# Shaping a nanobody against an acyl-CoA thioesterase

How can one binder loop satisfy a strand's backbone hydrogen bonds, cover a hydrophobic patch and accommodate acidic side chains, all at once? That is the problem posed by this site on an acyl-CoA thioesterase from Euryarchaeota. The binder is a 122-residue nanobody. All structures and binding outcomes here are computed predictions, not experimental observations.

Target sequence: MFGMAHGGAIFSLLDGAFEMAANSHGTVAVALSMNITYIKPPSIGDVLYAEAGEVSKSGRIGTYAINVKTEGDNLIAICQALAYRKRDKLPFLD

Starting nanobody: QVQLVESGGGSAQPGGSLRLSCAVSGSIGRIESLGWFRQAPGKQRELVARIRAEGDETNYADSVKGRFTISRDNGWNTVYLQSNSLKPEDSAVYYCNVRALGRGSGFGFSYWGQGTQVTVSS

This is the structural model for those sequences.
Amino acid sequence: MFGMAHGGAIFSLLDGAFEMAANSHGTVAVALSMNITYIKPPSIGDVLYAEAGEVSKSGRIGTYAINVKTEGDNLIAICQALAYRKRDKLPFLD
Amino acid sequence: QVQLVESGGGSAQPGGSLRLSCAVSGSIGRIESLGWFRQAPGKQRELVARIRAEGDETNYADSVKGRFTISRDNGWNTVYLQSNSLKPEDSAVYYCNVRALGRGSGFGFSYWGQGTQVTVSS
Repeated sequence: MFGMAHGGAIFSLLDGAFEMAANSHGTVAVALSMNITYIKPPSIGDVLYAEAGEVSKSGRIGTYAINVKTEGDNLIAICQALAYRKRDKLPFLD
Repeated sequence: QVQLVESGGGSAQPGGSLRLSCAVSGSIGRIESLGWFRQAPGKQRELVARIRAEGDETNYADSVKGRFTISRDNGWNTVYLQSNSLKPEDSAVYYCNVRALGRGSGFGFSYWGQGTQVTVSS
């Protein structure tokens, strides 16, 4: 019960943090991959905080580490994600 | 989007002072707290000071209590750390942190600045 309901909500939070970090360079970024590990379910009433950091950038590809923790710093989930950064205008590749 | 920009770091002599500032901008949501953390080489990032939106409640690490003071402007756009009576063990990269809640949910985001170096000579 908790795992399924919390899993969807946790993914949305991870995705939100990832998108904000990936778009912080002022360009549009699209997700290429997200690998999520759920560590433990939160308790009822927990407030969950997501944070994302760029761990590597190579050309247009950024690699991000994301985590979700409770207010008390209990680790709920981790995620590794890759983003492809577009320019303000799509590059002419054709 | 959200940007946190630290400033005021640098070198100090033992017993000296530095005032760190963090400018907070962007669409942050409802701020729950603003804080300062630090990380020395080979150590984990640790809380230095935090101020909560509820009641302006402050919390300090034992190692800085009585020497450092956290404060903020009225608009929650800037958080400060007045760092007095500096010691060599205060040398670290200092990071600004914001925790903000989404509207009407038990979910939020934690944001970090890029860090500012504080070096206290031995």

Numbering runs sequentially along each chain and follows no antibody scheme.

The starting design engages the target mainly through CDR3, its third binding loop. Binder Gly106, Gly108 and Ser110 pair with the backbone of a target strand, while binder Phe107, Phe109 and Tyr111 rest against nonpolar residues. Each mutant is made from the current lead, the best design so far, beginning with this one.

## Mutant 1

Would you expect changing Gly108 to Ile, in CDR3, to destabilise the complex?

Result: Yes, the complex is likely to be greatly destabilised. Gly108 makes backbone hydrogen bonds with target Leu48 and Ala50, whereas the mutant has no reliable binding pose. A branched side chain may crowd a spot where glycine lets the two backbones meet. The starting design remains the lead.

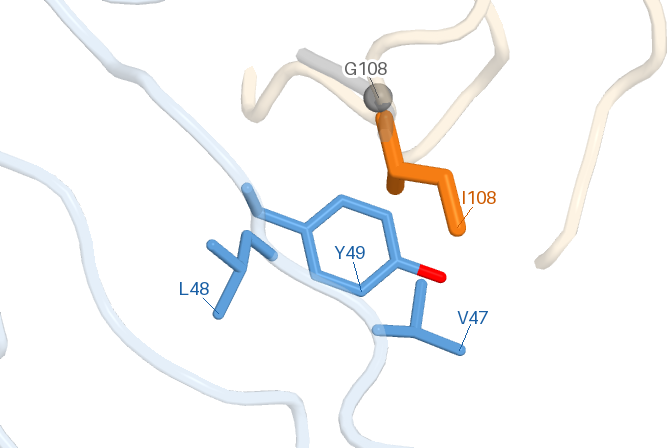
Gly108 to Ile, laid onto the earlier design's pose, with the old residue gray, the new side chain orange and target Val47, Leu48 and Tyr49 blue. Dashes in these pictures mark polar contacts in a single prediction; some don't hold up in repeat predictions, and the text doesn't count them.

## Mutant 2

Does changing Gly55 to Asp in CDR2, along with Phe107 to Leu in CDR3, disrupt association with the target?

Result: Yes, association is predicted to weaken. Gly55 has no stable contact with the target, while Phe107 lies against target Leu13 and Leu48. The mutant cannot be placed with confidence, so its contacts offer no explanation and neither change can be singled out. The pair is dropped.

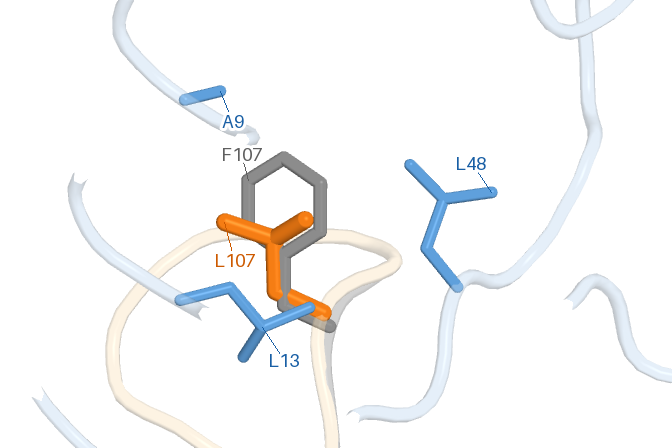
Phe107 to Leu, with target Ala9, Leu13 and Leu48.

## Mutant 3

Do the CDR3 changes Phe107 to Met and Tyr111 to Asp affect binding?

Result: They seem to: predicted binding weakens sharply. In the current lead, Phe107 covers target Leu13 and Leu48, and Tyr111 rests on target Met20. No dependable pose emerges for the mutant. Putting a carboxylate beside methionine could be costly, though the two changes are not separated. Neither is kept.

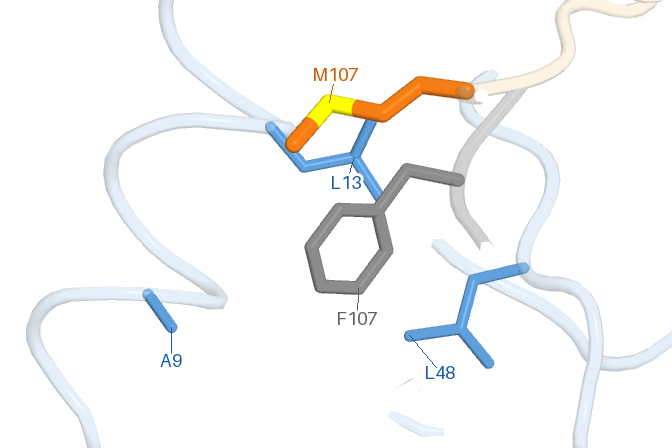
Phe107 to Met, with target Ala9, Leu13 and Leu48.

## Mutant 4

Does changing Gly106 to Tyr and Phe109 to Lys, both in CDR3, raise, lower or preserve binding?

Result: It lowers predicted binding greatly. Gly106 pairs with the backbone of target Leu48, and Phe109 sits among target Leu13, Gly16, Ala17, Met20 and Ala50. The mutant's placement is uncertain. That nonpolar patch offers nothing to balance lysine's charge, a plausible cause, although the new tyrosine may contribute. The current lead stands.

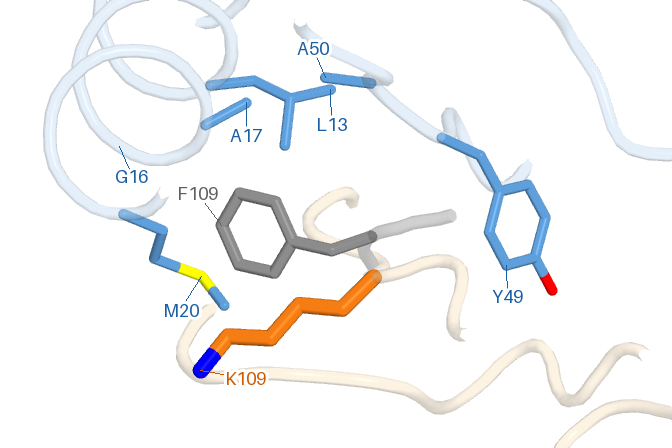
Phe109 to Lys, with target Leu13, Gly16, Ala17, Met20 and Ala50.

## Mutant 5

Would you expect Phe109 to Trp, by itself, to destabilise the complex?

Result: Yes, the complex is likely destabilised. Phenylalanine's packing between the target's helix and strand gives way to an uncertain pose. Tryptophan is also aromatic, so the loss suggests that ring size or shape matters here. Phe109 stays.

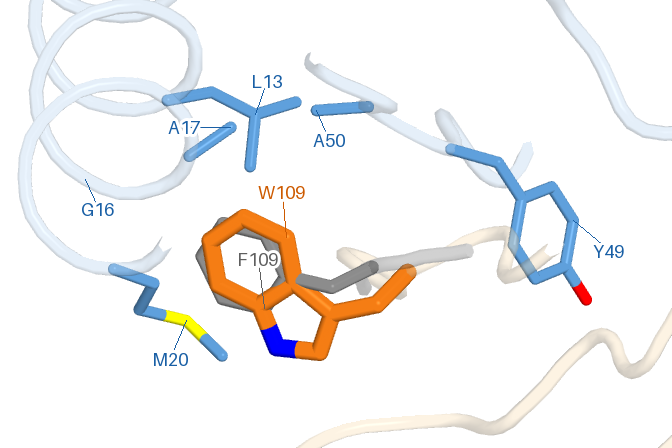
Phe109 to Trp, with target Leu13, Gly16, Ala17, Met20 and Ala50.

## Mutant 6

Does changing both Gly108 and Phe109 to Met disrupt association?

Result: Yes, severe disruption is predicted. The original pair supplies backbone bonds to target Leu48 and Ala50 and a ring against the helix, while the mutant finds no convincing pose. It adds bulk at the strand and swaps a rigid ring for a flexible chain, and either could hurt. Both changes are discarded.

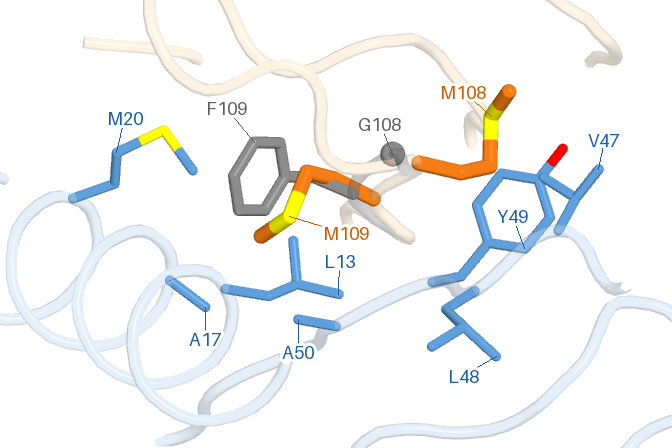
Gly108 to Met and Phe109 to Met, laid onto the earlier design's pose, with target Leu13, Met20, Leu48 and Ala50.

## Mutant 7

Does Ser110 to Tyr, in CDR3, affect how the nanobody binds?

Result: It seems to: modelled binding becomes much weaker. Ser110 pairs with the backbone of target Ala50, and both touches and hydrogen-bonds to target Glu51. With tyrosine, no trustworthy arrangement is found, perhaps because the ring is too large for this position beside the strand. Serine is retained.

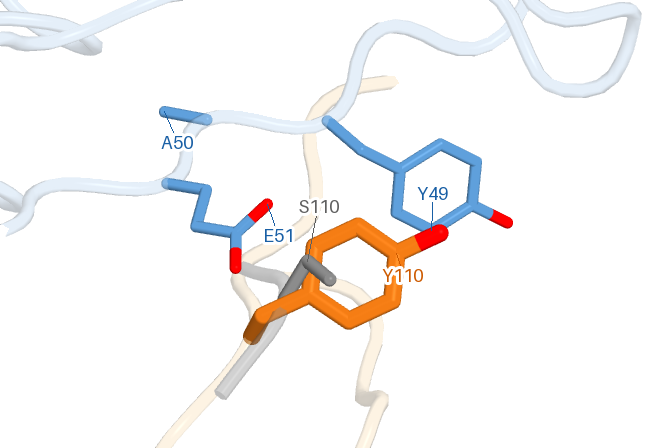
Ser110 to Tyr, with target Tyr49, Ala50 and Glu51.

## Mutant 8

Does Glu32 to Arg, in CDR1, raise, lower or preserve binding?

Result: It raises predicted binding. Glu32 only grazes target Tyr49, whereas Arg32 forms a salt bridge with target Glu71. The gain probably comes from replacing a negative charge near an acidic loop with a positive one long enough to reach it. This mutant becomes the current lead.

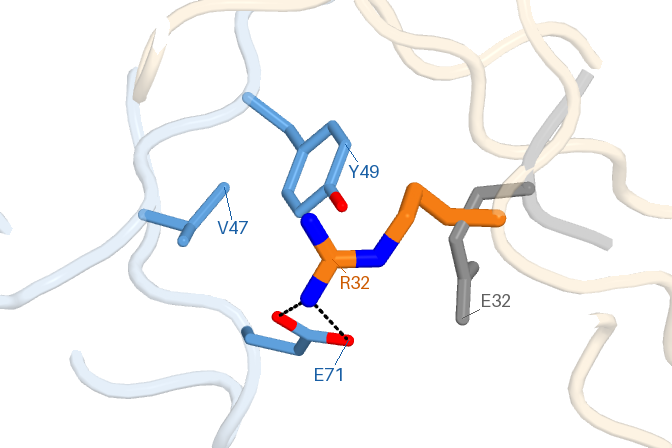
Glu32 to Arg, with target Val47, Tyr49 and Glu71.

## Mutant 9

Would you expect Phe107 to Leu, on its own, to destabilise the complex?

Result: No, stability likely stays about the same. In the current lead, Phe107 touches target Ala9, Leu13 and Leu48. Leucine keeps the latter two, which apparently suffices, even though a salt bridge between binder Arg50 and target Asp73 also disappears. With no clear gain, the change is not adopted.

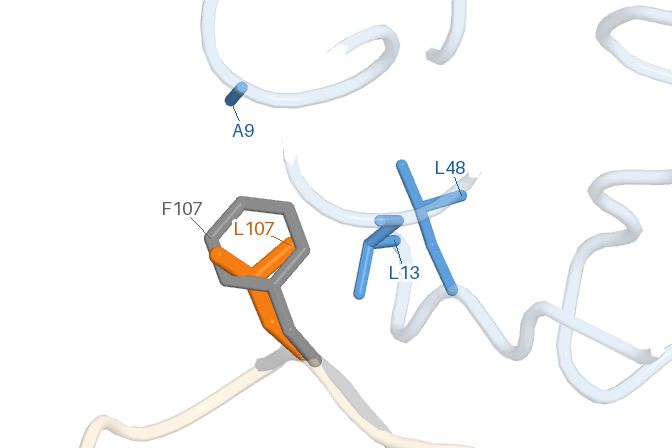
Phe107 to Leu, with target Ala9, Leu13 and Leu48.

## Mutant 10

Does changing Arg32 to Phe in CDR1 and Phe109 to Tyr in CDR3 disrupt association?

Result: Yes, association is expected to suffer badly. The mutant has no credible pose. Phenylalanine cannot reproduce Arg32's salt bridge to target Glu71, and tyrosine would bring a hydroxyl to the nonpolar patch around target Ala17. Either or both may be responsible, and the current lead is unchanged.

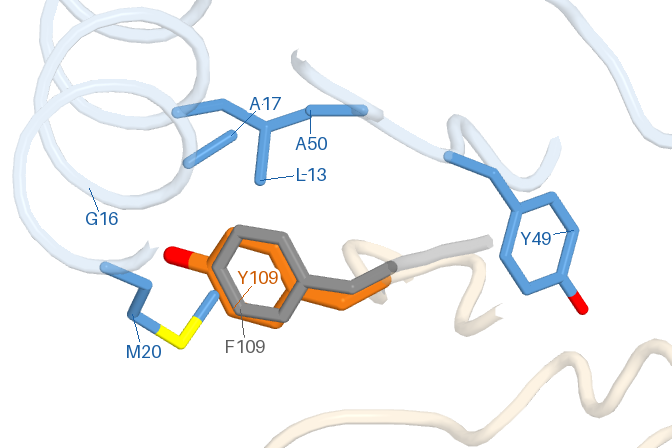
Phe109 to Tyr, with target Leu13, Gly16, Ala17, Met20 and Ala50.

## Mutant 11

Does Arg32 to His affect binding to the target?

Result: It seems to: computed binding falls steeply. Histidine touches and hydrogen-bonds to target Tyr49 and Glu71, but the salt bridge to Glu71 is gone. Since histidine is mostly uncharged at neutral pH, charge appears to matter more here than added contacts. Arg32 stays.

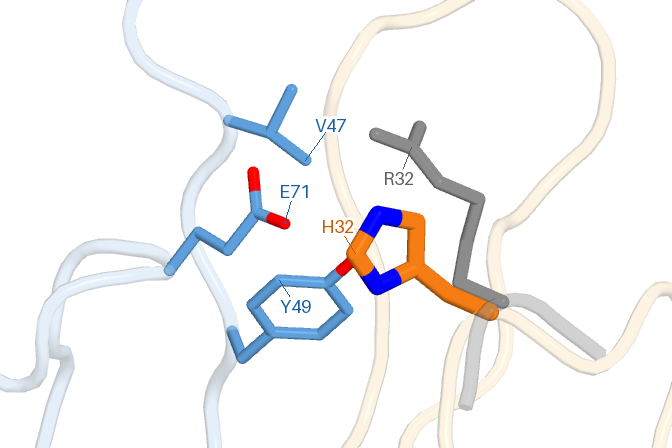
Arg32 to His, with target Val47, Tyr49 and Glu71.

## Mutant 12

Does Arg99 to Tyr, in CDR3, raise, lower or preserve binding?

Result: It lowers predicted binding by a wide margin. Arg99 lies against target Tyr49, hydrogen-bonds to the backbone of target Glu71 and forms a salt bridge with target Asp73. The mutant cannot be positioned reliably. Tyrosine might supply packing, but it lacks the charge that this acidic loop seems to favor. Arg99 is kept.

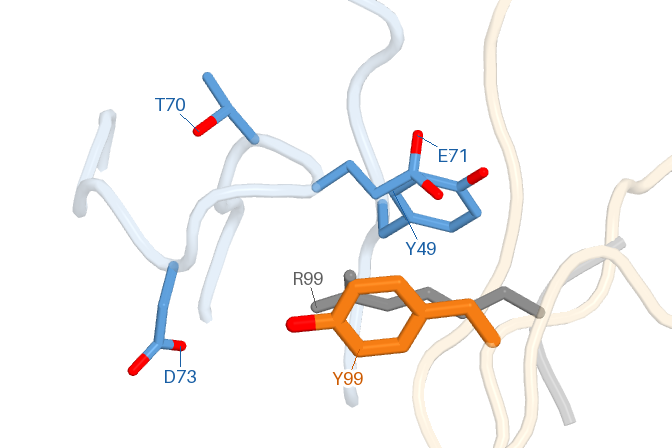
Arg99 to Tyr, with target Tyr49, Thr70, Glu71 and Asp73.

## Mutant 13

Would you expect Arg99 to His, together with Phe109 to Trp, to destabilise the complex?

Result: Yes, the complex is likely far less stable. His99 still touches target Tyr49 but loses arginine's links to target Glu71 and Asp73. Trp109 contacts the same residues as phenylalanine. Elsewhere, binder Arg50 trades its bridge with target Asp73 for a hydrogen bond to the target's Glu71 backbone, and binder Phe107 leaves target Ala9. Lost charge pairing plausibly adds to the cost of tryptophan seen in mutant 5. Neither change is carried forward.

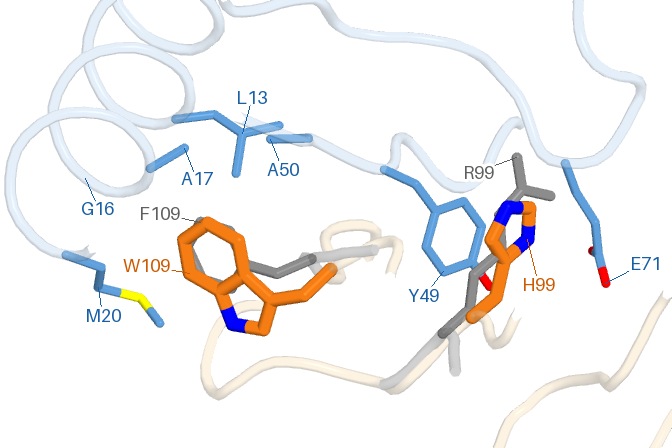
Arg99 to His and Phe109 to Trp, with target Leu13, Met20, Tyr49 and Glu71.

## Mutant 14

Does Ser110 to Asn disrupt the nanobody's association with the target?

Result: Yes, weaker association is predicted. Asparagine keeps serine's backbone bond to target Ala50, as well as its packing and hydrogen bonding with target Glu51, so the contacts do not explain the loss. Taken with mutant 7, it hints at a preference for a small side chain. The current lead holds.

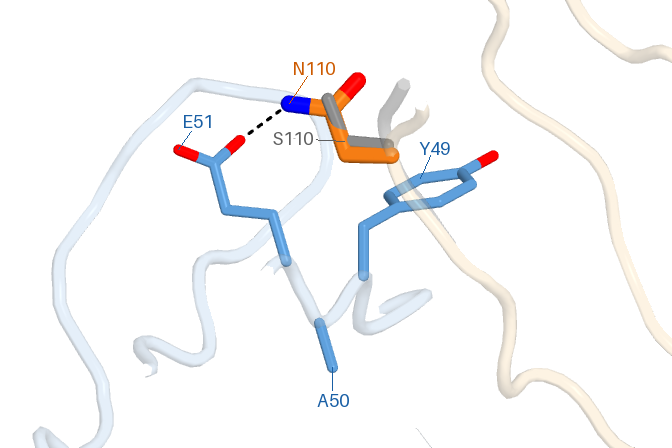
Ser110 to Asn, with target Tyr49, Ala50 and Glu51.

## Mutant 15

Do the CDR3 changes Gly106 to Asn and Phe107 to Leu affect binding?

Result: They seem to: predicted binding improves. Asn106 keeps the backbone bond to target Leu48 and adds contact with target Val47, which binder Leu101 now reaches too. Leu107 holds target Leu13 and Leu48 but gives up target Ala9. Leucine alone makes little difference in mutant 9, so the gain probably comes from Asn106, by itself or in concert with leucine. This mutant, which retains Arg32, becomes the current lead.

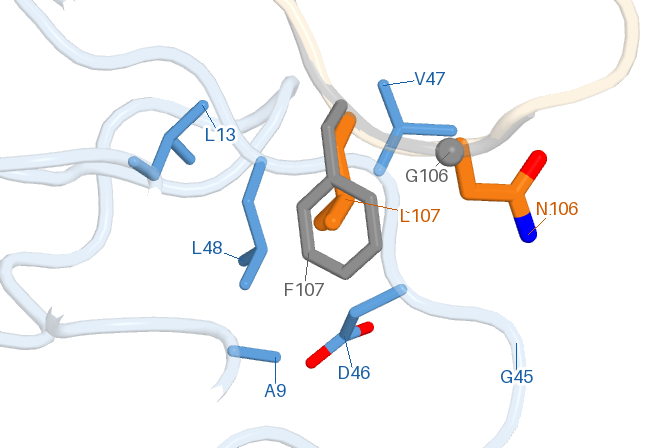
Gly106 to Asn and Phe107 to Leu, with target Ala9, Leu13, Val47 and Leu48.

## Mutant 16

Does Gly55 to Asp, in CDR2, raise, lower or preserve binding?

Result: It roughly preserves predicted binding. Neither residue makes lasting contact with the target, and the change is not kept. Both changes from mutant 2 thus look neutral when made singly in later leads, leaving their joint cost in the starting design unexplained.

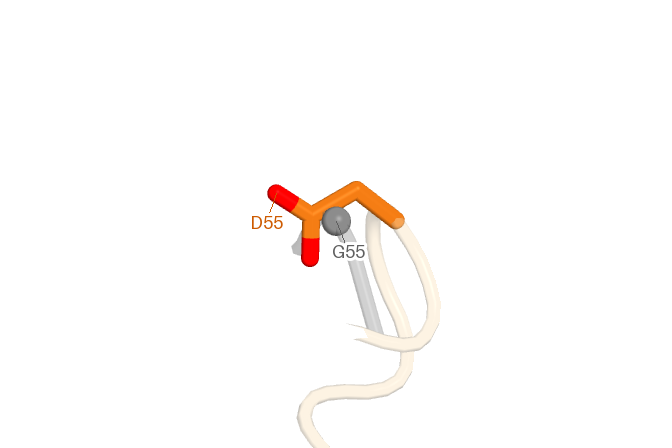
Gly55 to Asp, with no target residue near enough to be drawn.

## Mutant 17

Would you expect Arg99 to Tyr, combined with Phe109 to Met, to destabilise the complex?

Result: Yes, a large loss of stability is predicted. In the current lead, Arg99 contacts target Tyr49 and pairs with target Asp73, while Phe109 covers the nonpolar patch. The mutant yields no clear pose. Tyr99 is very costly by itself in mutant 12 and may be enough to explain this, leaving methionine's share unknown. Both changes are dropped.

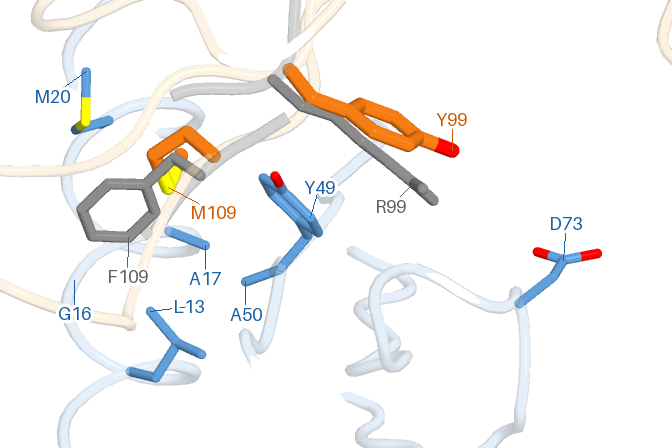
Arg99 to Tyr and Phe109 to Met, with target Leu13, Met20, Tyr49 and Asp73.

## The final design

The best design overall is mutant 15, which carries Glu32 to Arg, Gly106 to Asn and Phe107 to Leu. It is predicted to bind far better than the starting nanobody, and its interface is modelled with confidence.

Final sequence: QVQLVESGGGSAQPGGSLRLSCAVSGSIGRIRSLGWFRQAPGKQRELVARIRAEGDETNYADSVKGRFTISRDNGWNTVYLQSNSLKPEDSAVYYCNVRALGRGSNLGFSYWGQGTQVTVSS

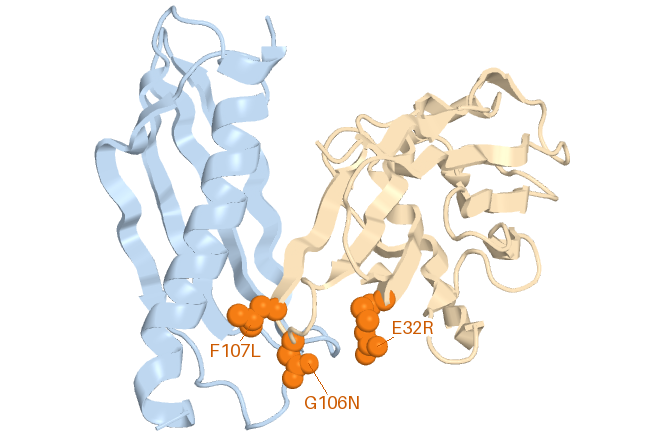
The whole final complex, with the target pale blue, the binder pale orange and the side chains that differ from the start as orange spheres.

## What this target wants from a binder

The predictions favor a CDR3 whose positions 106, 108 and 110 pair with the backbone of target Leu48 and Ala50. Glycine at 108 and serine at 110 outperform the larger residues tried. Position 106 has room for asparagine, which joins binder Leu101 against target Val47. Further along the strand, binder Ser110 and framework residue Trp112 hydrogen-bond to target Glu51.

On the hydrophobic patch, the predictions favor phenylalanine at binder position 109. Every mutant that replaces it fares worse, although only tryptophan is tested alone. Position 107 accepts either phenylalanine or leucine, and binder Tyr111 covers target Met20.

At the acidic loop, they favor positive charge: binder Arg32 facing target Glu71, and binder Arg50 and Arg99 facing target Asp73. They argue against histidine or other aromatic replacements at 32 and 99, against added bulk at 108 and 110 and, on the weaker evidence of paired changes, against charged residues at 109 and 111.